Biochemist: This site mixes greasy and aromatic side chains with exposed backbone and charged groups, so a binder must cover the first kind without stranding the second. The target is the GspE N-terminal domain-containing type II secretion protein from unclassified Candidatus Omnitrophota.

Target sequence: MNLKIKRRLGEILIEEGLLSKAQLEEALAFQKEKGGLIGKILIDKRFVEEESLIGALGKQFKVPYIPLKNYAINPDMSGMLSANFCHENMAVAFDCDAKKVYVAVADPMNDAVVEKIRSMTGRIPQVFLAKISEILNTIFFIYHEAP

Starting 77-residue minibinder: DDDDDDWDIDDLIEERREAIIEAFDYAFRRLESIFGDGDDEDFRELLRILRKLMERFLERLEEYEEEIREERRRRRR

Predicted structure:
């Protein structure tokens, strides 16, 4: 129920000239009926290119983008976060050390997710933006092969 | 032991290394595009973070290389 966050993303994209008001309203109507993340809906409907979405979010929130698909993921990362947590928040832990956990997210605006990760892992989260598709592929790699 | 796959490991790792470098060059160019010429302190901080992360990507790739070479040696024995 973060309507304010959803509207801010759409307003950022309109302000950047990447999305029309009509497209945003169509995507919000789809979200109300079918559920899902507004950013993913915009990409799936081809209203916005994913790289443009990431650029707008990185600019607004000053969070660096990373090419997550190029990271050699250790499948033992399944112990950091649950798969349900990752899917619910579009976030994944892709590396850690004794003090830090390195987390890729699609939504940098959700500070509560970062604090939950600190609590769940006992580590200091370092947060980076990544493509939704690469986050989903990484979740599949870590958790789908585990069962 | 003699195995054609050792040459494949060398090629695989070099291709992934080039992909990492290219992907981060793209990420640096995007960051520059957002902030201009880097007079911004936020730009300089994000640039430092990205450079350190690129080093970690390359380091992890080297660890991965060692892992797959060790696994191949186990299979040969």

Structural biologist: Every structure, and every verdict on whether binding rises, falls or holds, is computed rather than measured. Each trial mutates the running best.

Biochemist: Is Arg60Leu an upgrade or a downgrade?

Structural biologist: A large predicted downgrade. Arg60, on the binder's second helix, rests against target Tyr71 and Ala72 and hydrogen-bonds to the Ala72 backbone. The variant cannot be placed reliably. Leucine may suit this partly polar edge poorly.

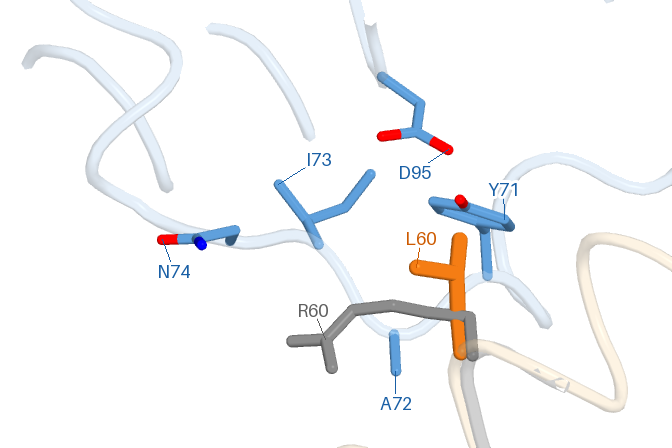
Arg60Leu overlaid on the earlier pose, with the old side chain gray, the new one orange, and target residues including Tyr71 and Ala72 blue. Dashes in these pictures mark polar contacts in a single prediction; the text follows the consensus of the predictions, so the two can differ.

Biochemist: Would ordering Arg30Phe/Arg56Leu give me a better binder?

Structural biologist: No, a worse one is predicted. Binder Arg30, on the first helix, hydrogen-bonds to the backbone of target Glu51, while Arg56, on the second, forms a salt bridge with target Asp95. No dependable pose emerges, and neither mutation can be blamed separately.

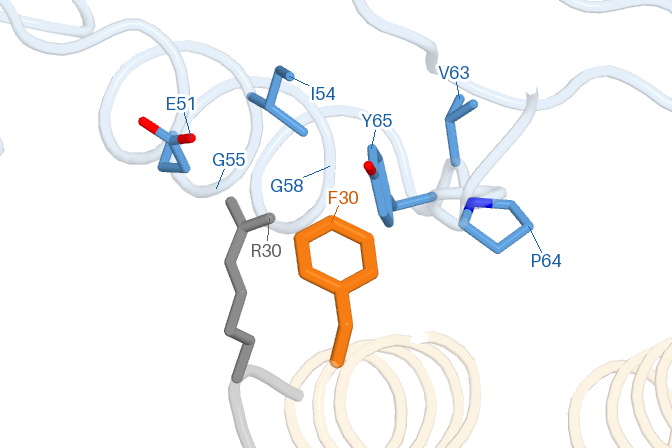
Arg30Phe near target Glu51, Ile54, Pro64 and Tyr65.

Biochemist: What would you expect from Arg56Lys?

Structural biologist: Expect weaker binding, likely. Lysine keeps the salt bridge to target Asp95 and touches Tyr71 and Tyr102. However, binder Tyr26 loses its hydrogen bond to target Glu51, and binder Ile49 leaves target Phe128. Conserving charge may still shift how the helices sit.

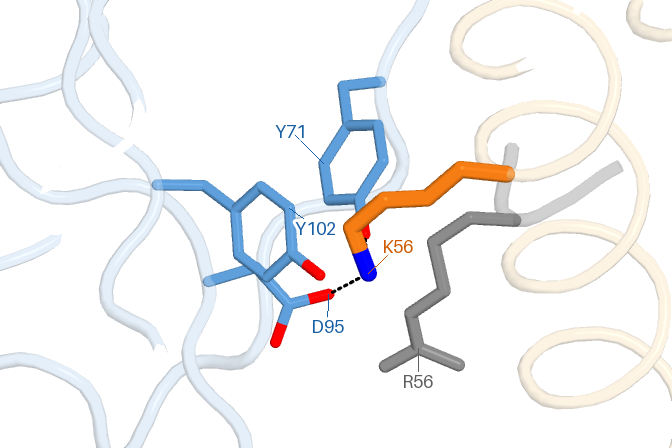
Arg56Lys with target Tyr71, Asp95 and Tyr102.

Biochemist: Classify Leu53Arg: affinity-enhancing, affinity-reducing or neutral?

Structural biologist: Strongly affinity-reducing, by prediction. Leu53, midway along the binder's second helix, lies against target Ile66 and Phe128. With arginine there is no convincing complex, probably because burying a charge among hydrophobic groups is costly.

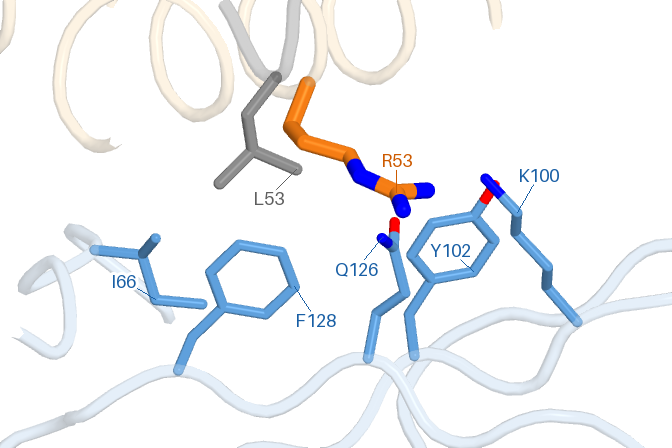
Leu53Arg overlaid on the earlier pose, near target Ile66, Tyr102 and Phe128.

Biochemist: Does Phe57Gln loosen the binder's hold?

Structural biologist: No, the predicted hold becomes far firmer, making this the running best. The second-helix phenylalanine touches target Pro67, Asn70 and Tyr71. Glutamine sits against Tyr71 and Ala72 and hydrogen-bonds to the Ala72 backbone. Binder Ala23 gains target Asn70, and binder Phe24 gains target Ile66 and Tyr71, although binder Tyr26, Ile34 and Asp42 lose contacts. Removing the bulky ring may let the helices settle better.

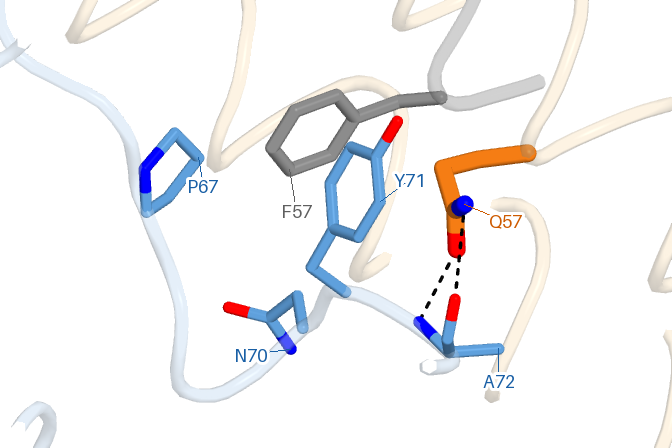
Phe57Gln with target Pro67, Asn70, Tyr71 and Ala72.

Biochemist: True or false: with Arg56Asp, binding falls below the running best.

Structural biologist: False; predicted binding is about the same, and the mutation is not kept. Arg56 now pairs with target Asp95 and Asp97 and hydrogen-bonds to the Cys96 backbone. Aspartate makes no lasting contact, and binder Lys52 loses its hydrogen bond to target Tyr102. The contacts don't explain this tolerance.

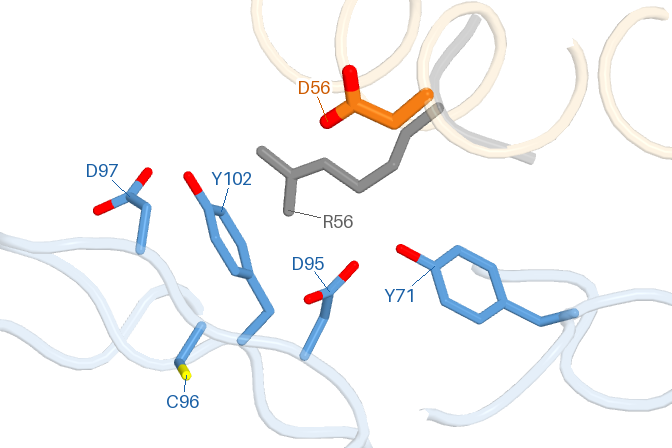
Arg56Asp near target Asp95, Cys96 and Asp97.

Biochemist: Is Ile49Tyr/Lys52Ala an upgrade or a downgrade?

Structural biologist: A large downgrade, as modelled. On the second helix, Ile49 touches target Tyr102 and Gln126, while binder Lys52 pairs with target Asp97 and hydrogen-bonds to Tyr102. The new tyrosine keeps Gln126 and hydrogen-bonds to target Lys100, but alanine holds nothing. Losing the links to Tyr102 and Asp97 may matter, though the mutations aren't separated.

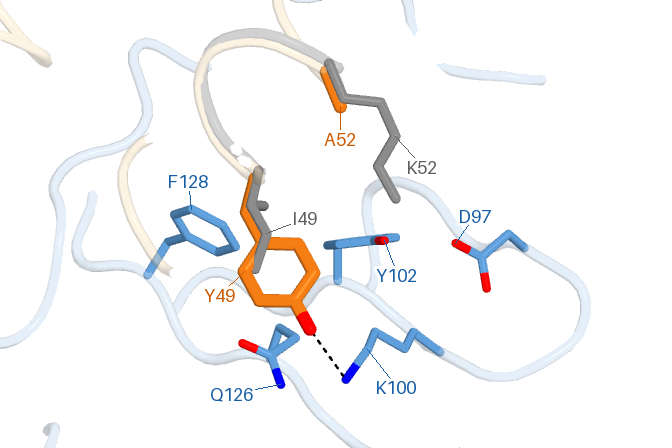
Ile49Tyr/Lys52Ala with target Asp97, Lys100, Tyr102 and Gln126.

Biochemist: Would ordering Leu50Trp give me a better binder?

Structural biologist: No, a far worse one is predicted. This second-helix leucine touches target Phe128, and tryptophan also reaches Tyr65 and Ile66. Binder Arg30 gains a salt bridge to target Glu51, but binder Phe24 loses target Ile66. The large ring may disrupt neighbouring packing despite its added contacts.

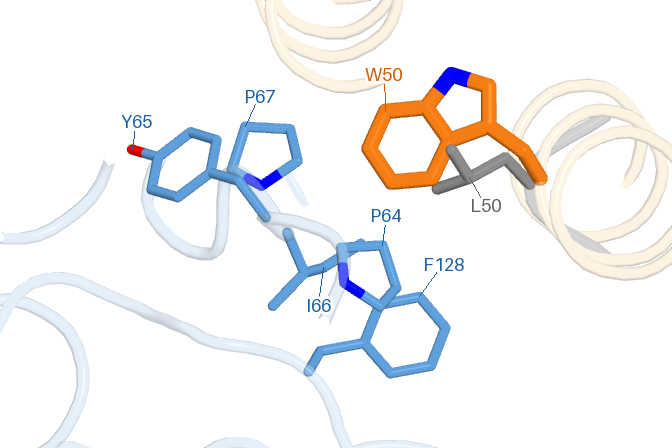
Leu50Trp with target Tyr65, Ile66 and Phe128.

Biochemist: What should I expect from Leu53Phe?

Structural biologist: Expect much weaker binding. Leucine now nestles among target Tyr71, Phe94 and Phe128. Phenylalanine trades Tyr71 for Ile66 and Tyr102. The binder's first helix also rearranges its contacts, gaining some with target Glu51, Gly55 and Lys59 and losing others with Tyr65, Asn70 and Tyr71. Shape apparently matters here as well as hydrophobicity.

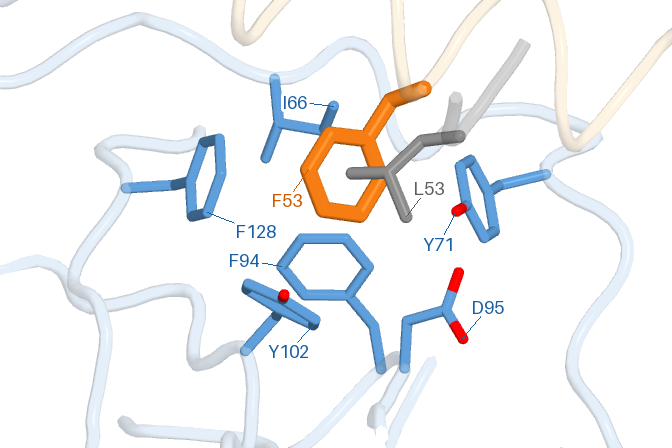
Leu53Phe among target Ile66, Tyr71, Phe94, Tyr102 and Phe128.

Biochemist: How would you classify Gln57Asn/Arg60His for affinity?

Structural biologist: Predicted neutral, so the running best stands. Asparagine preserves glutamine's hydrogen bond to the backbone of target Ala72. Histidine touches Ala72 but gives up arginine's backbone bond there and its salt bridge to target Asp95. Those arginine bonds seem dispensable in this setting.

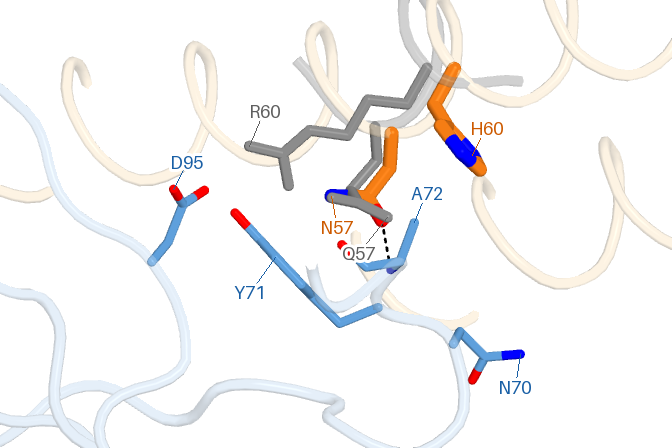
Gln57Asn/Arg60His near target Tyr71, Ala72 and Asp95.

Biochemist: Does Phe24Gln/Ala27Tyr reduce the hold?

Structural biologist: Yes, the modelled hold is greatly reduced. On the binder's first helix, Phe24 covers target Ile66, Pro67 and Tyr71, and binder Ala27 meets target Tyr65. The variant has no trustworthy placement. Lost hydrophobic cover, crowding by the new tyrosine, or both could be responsible.

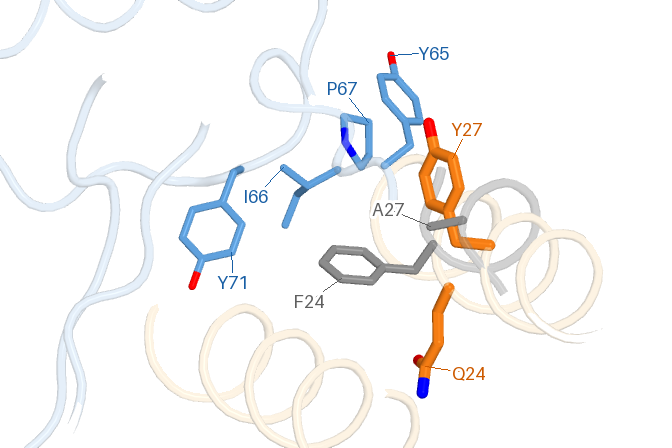
Phe24Gln/Ala27Tyr with target Tyr65, Ile66, Pro67 and Tyr71.

Biochemist: True or false: Arg30Leu/Gln57Met binds less well than the running best.

Structural biologist: False; it is predicted to bind about as well, and is not carried forward. Leucine touches target Tyr65 just as arginine does. Methionine keeps glutamine's contacts with target Tyr71 and Ala72 without the hydrogen bond. That suggests the earlier gain at binder position 57 owes more to fit than to that bond.

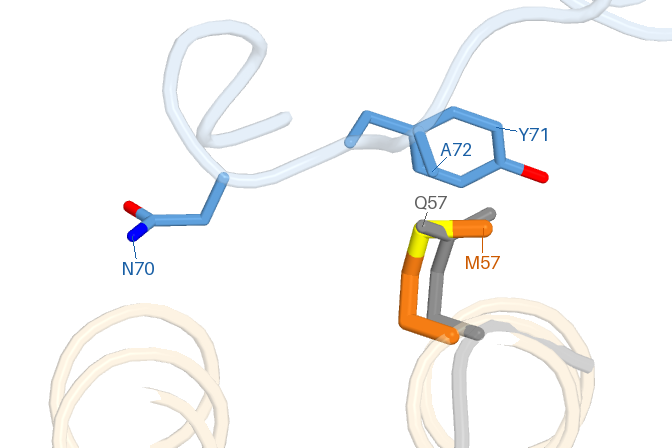
Gln57Met beside target Asn70, Tyr71 and Ala72.

Biochemist: Is Arg30Phe/Gly38Lys an upgrade or a downgrade?

Structural biologist: A predicted upgrade, and the new running best. Where arginine touches only target Tyr65, phenylalanine also covers Ile54, Gly55, Gly58 and Pro64. Glycines leave room for a ring to lie close against a helix. Binder Ile34 gains target Lys59 and Val63, plus a backbone hydrogen bond to Lys62. Binder loop position 38 makes no stable contact before or after, so the ring is the likelier contributor, though this trial doesn't isolate it. Arg30Phe's earlier setback involves a different partner mutation and background.

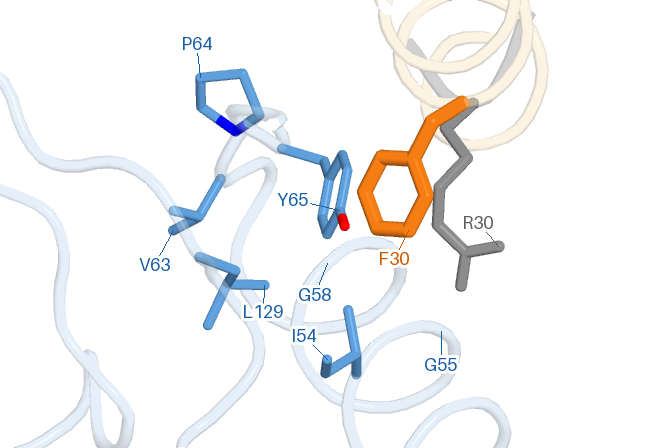
Arg30Phe with target Ile54, Gly55, Gly58, Pro64 and Tyr65.

Biochemist: Would ordering Asp5Ser give me a better binder?

Structural biologist: No, an equivalent one is predicted, so aspartate stays. Near the start of the binder's first helix, neither side chain engages the target consistently.

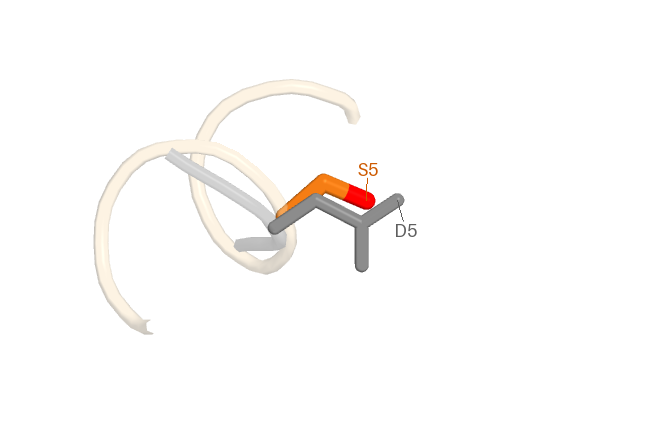
Asp5Ser, with no target residue close enough to draw.

Biochemist: What would you expect from Ala23Asp?

Structural biologist: Expect roughly unchanged binding, so alanine stays. This first-helix residue touches target Pro67 and Asn70. Aspartate keeps Pro67 and hydrogen-bonds to Asn70, which binder Ala19 now also touches. Meanwhile, binder Phe24 loses target Pro67 and binder Ala27 loses target Tyr65. The gains and losses may cancel.

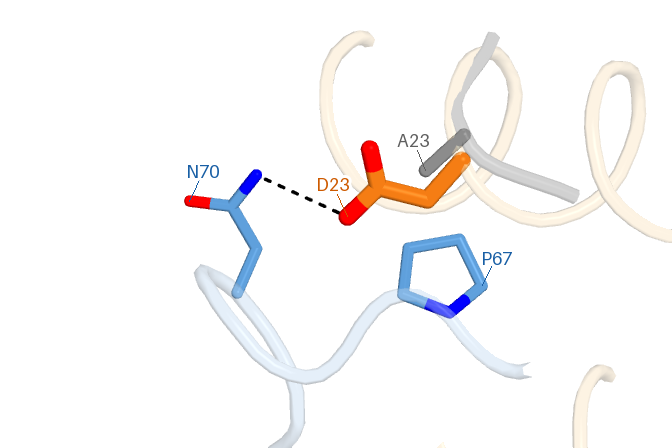
Ala23Asp beside target Pro67 and Asn70.

Biochemist: Classify Phe30Leu/Leu31Tyr for affinity.

Structural biologist: Strongly affinity-reducing, as computed. Leucine retains only target Tyr65 from the ring's broad footprint. Next door, binder Leu31 merely grazes target Pro64, whereas tyrosine lies against Val63 and Pro64. Binder Ile34 loses target Lys62 and Val63, including the backbone hydrogen bond. This fits a role for the Phe30 ring, but the tyrosine could also interfere.

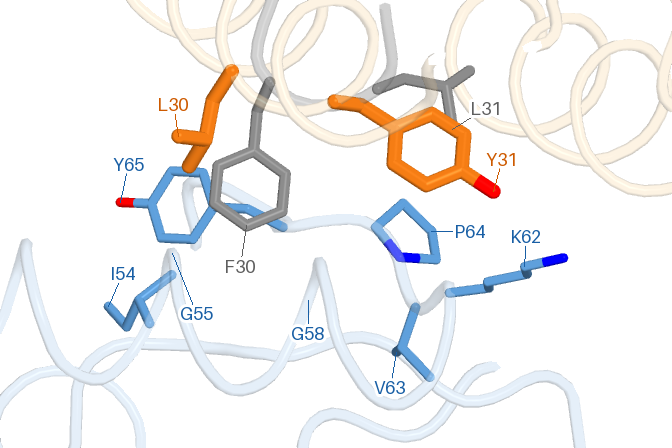
Phe30Leu/Leu31Tyr with target Ile54, Lys62, Val63, Pro64 and Tyr65.

Biochemist: Which design is best overall?

Structural biologist: The one carrying Arg30Phe/Gly38Lys/Phe57Gln. It is predicted to bind far better than the start, with a confidently modelled interface.

Final sequence: DDDDDDWDIDDLIEERREAIIEAFDYAFRFLESIFGDKDDEDFRELLRILRKLMERQLERLEEYEEEIREERRRRRR

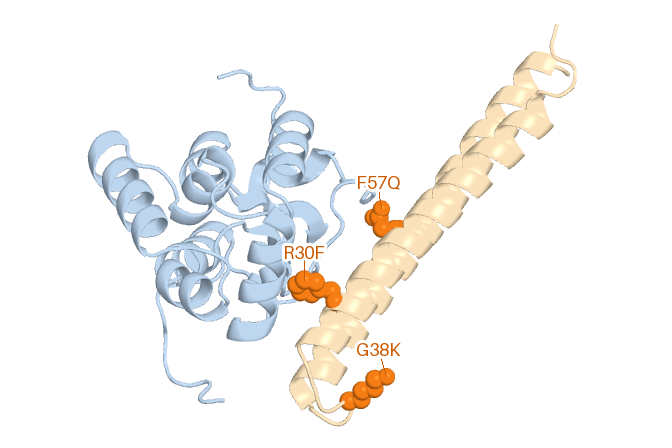
The final complex, with the target pale blue, the binder pale orange, and side chains that differ from the start as orange spheres.

Biochemist: What does this target want from a binder?

Structural biologist: The predictions favor a closely fitted hydrophobic centre. Binder Phe24 covers target Ile66, Pro67 and Tyr71, with a small Ala27 nearby on the binder. Binder Phe30 and Ile34 cover the target's glycine-bearing helix and adjoining loop. Binder positions 50 and 53 favor leucine against target Phe128.

Around that centre, they favor a slender side chain at binder position 57 beside target Tyr71 and Ala72: glutamine, with asparagine or methionine tolerated in the pairs tried. They also favor keeping binder Ile49 and Lys52 together near target Tyr102. Arginine is a sound choice at binder positions 56 and 60, though its bonds appear dispensable once Phe57 is replaced.

They argue against large rings at 50 or 53, a charge at 53 and, at least in the starting design, lysine at 56 or leucine at 60. Added contacts alone do not promise better predicted binding.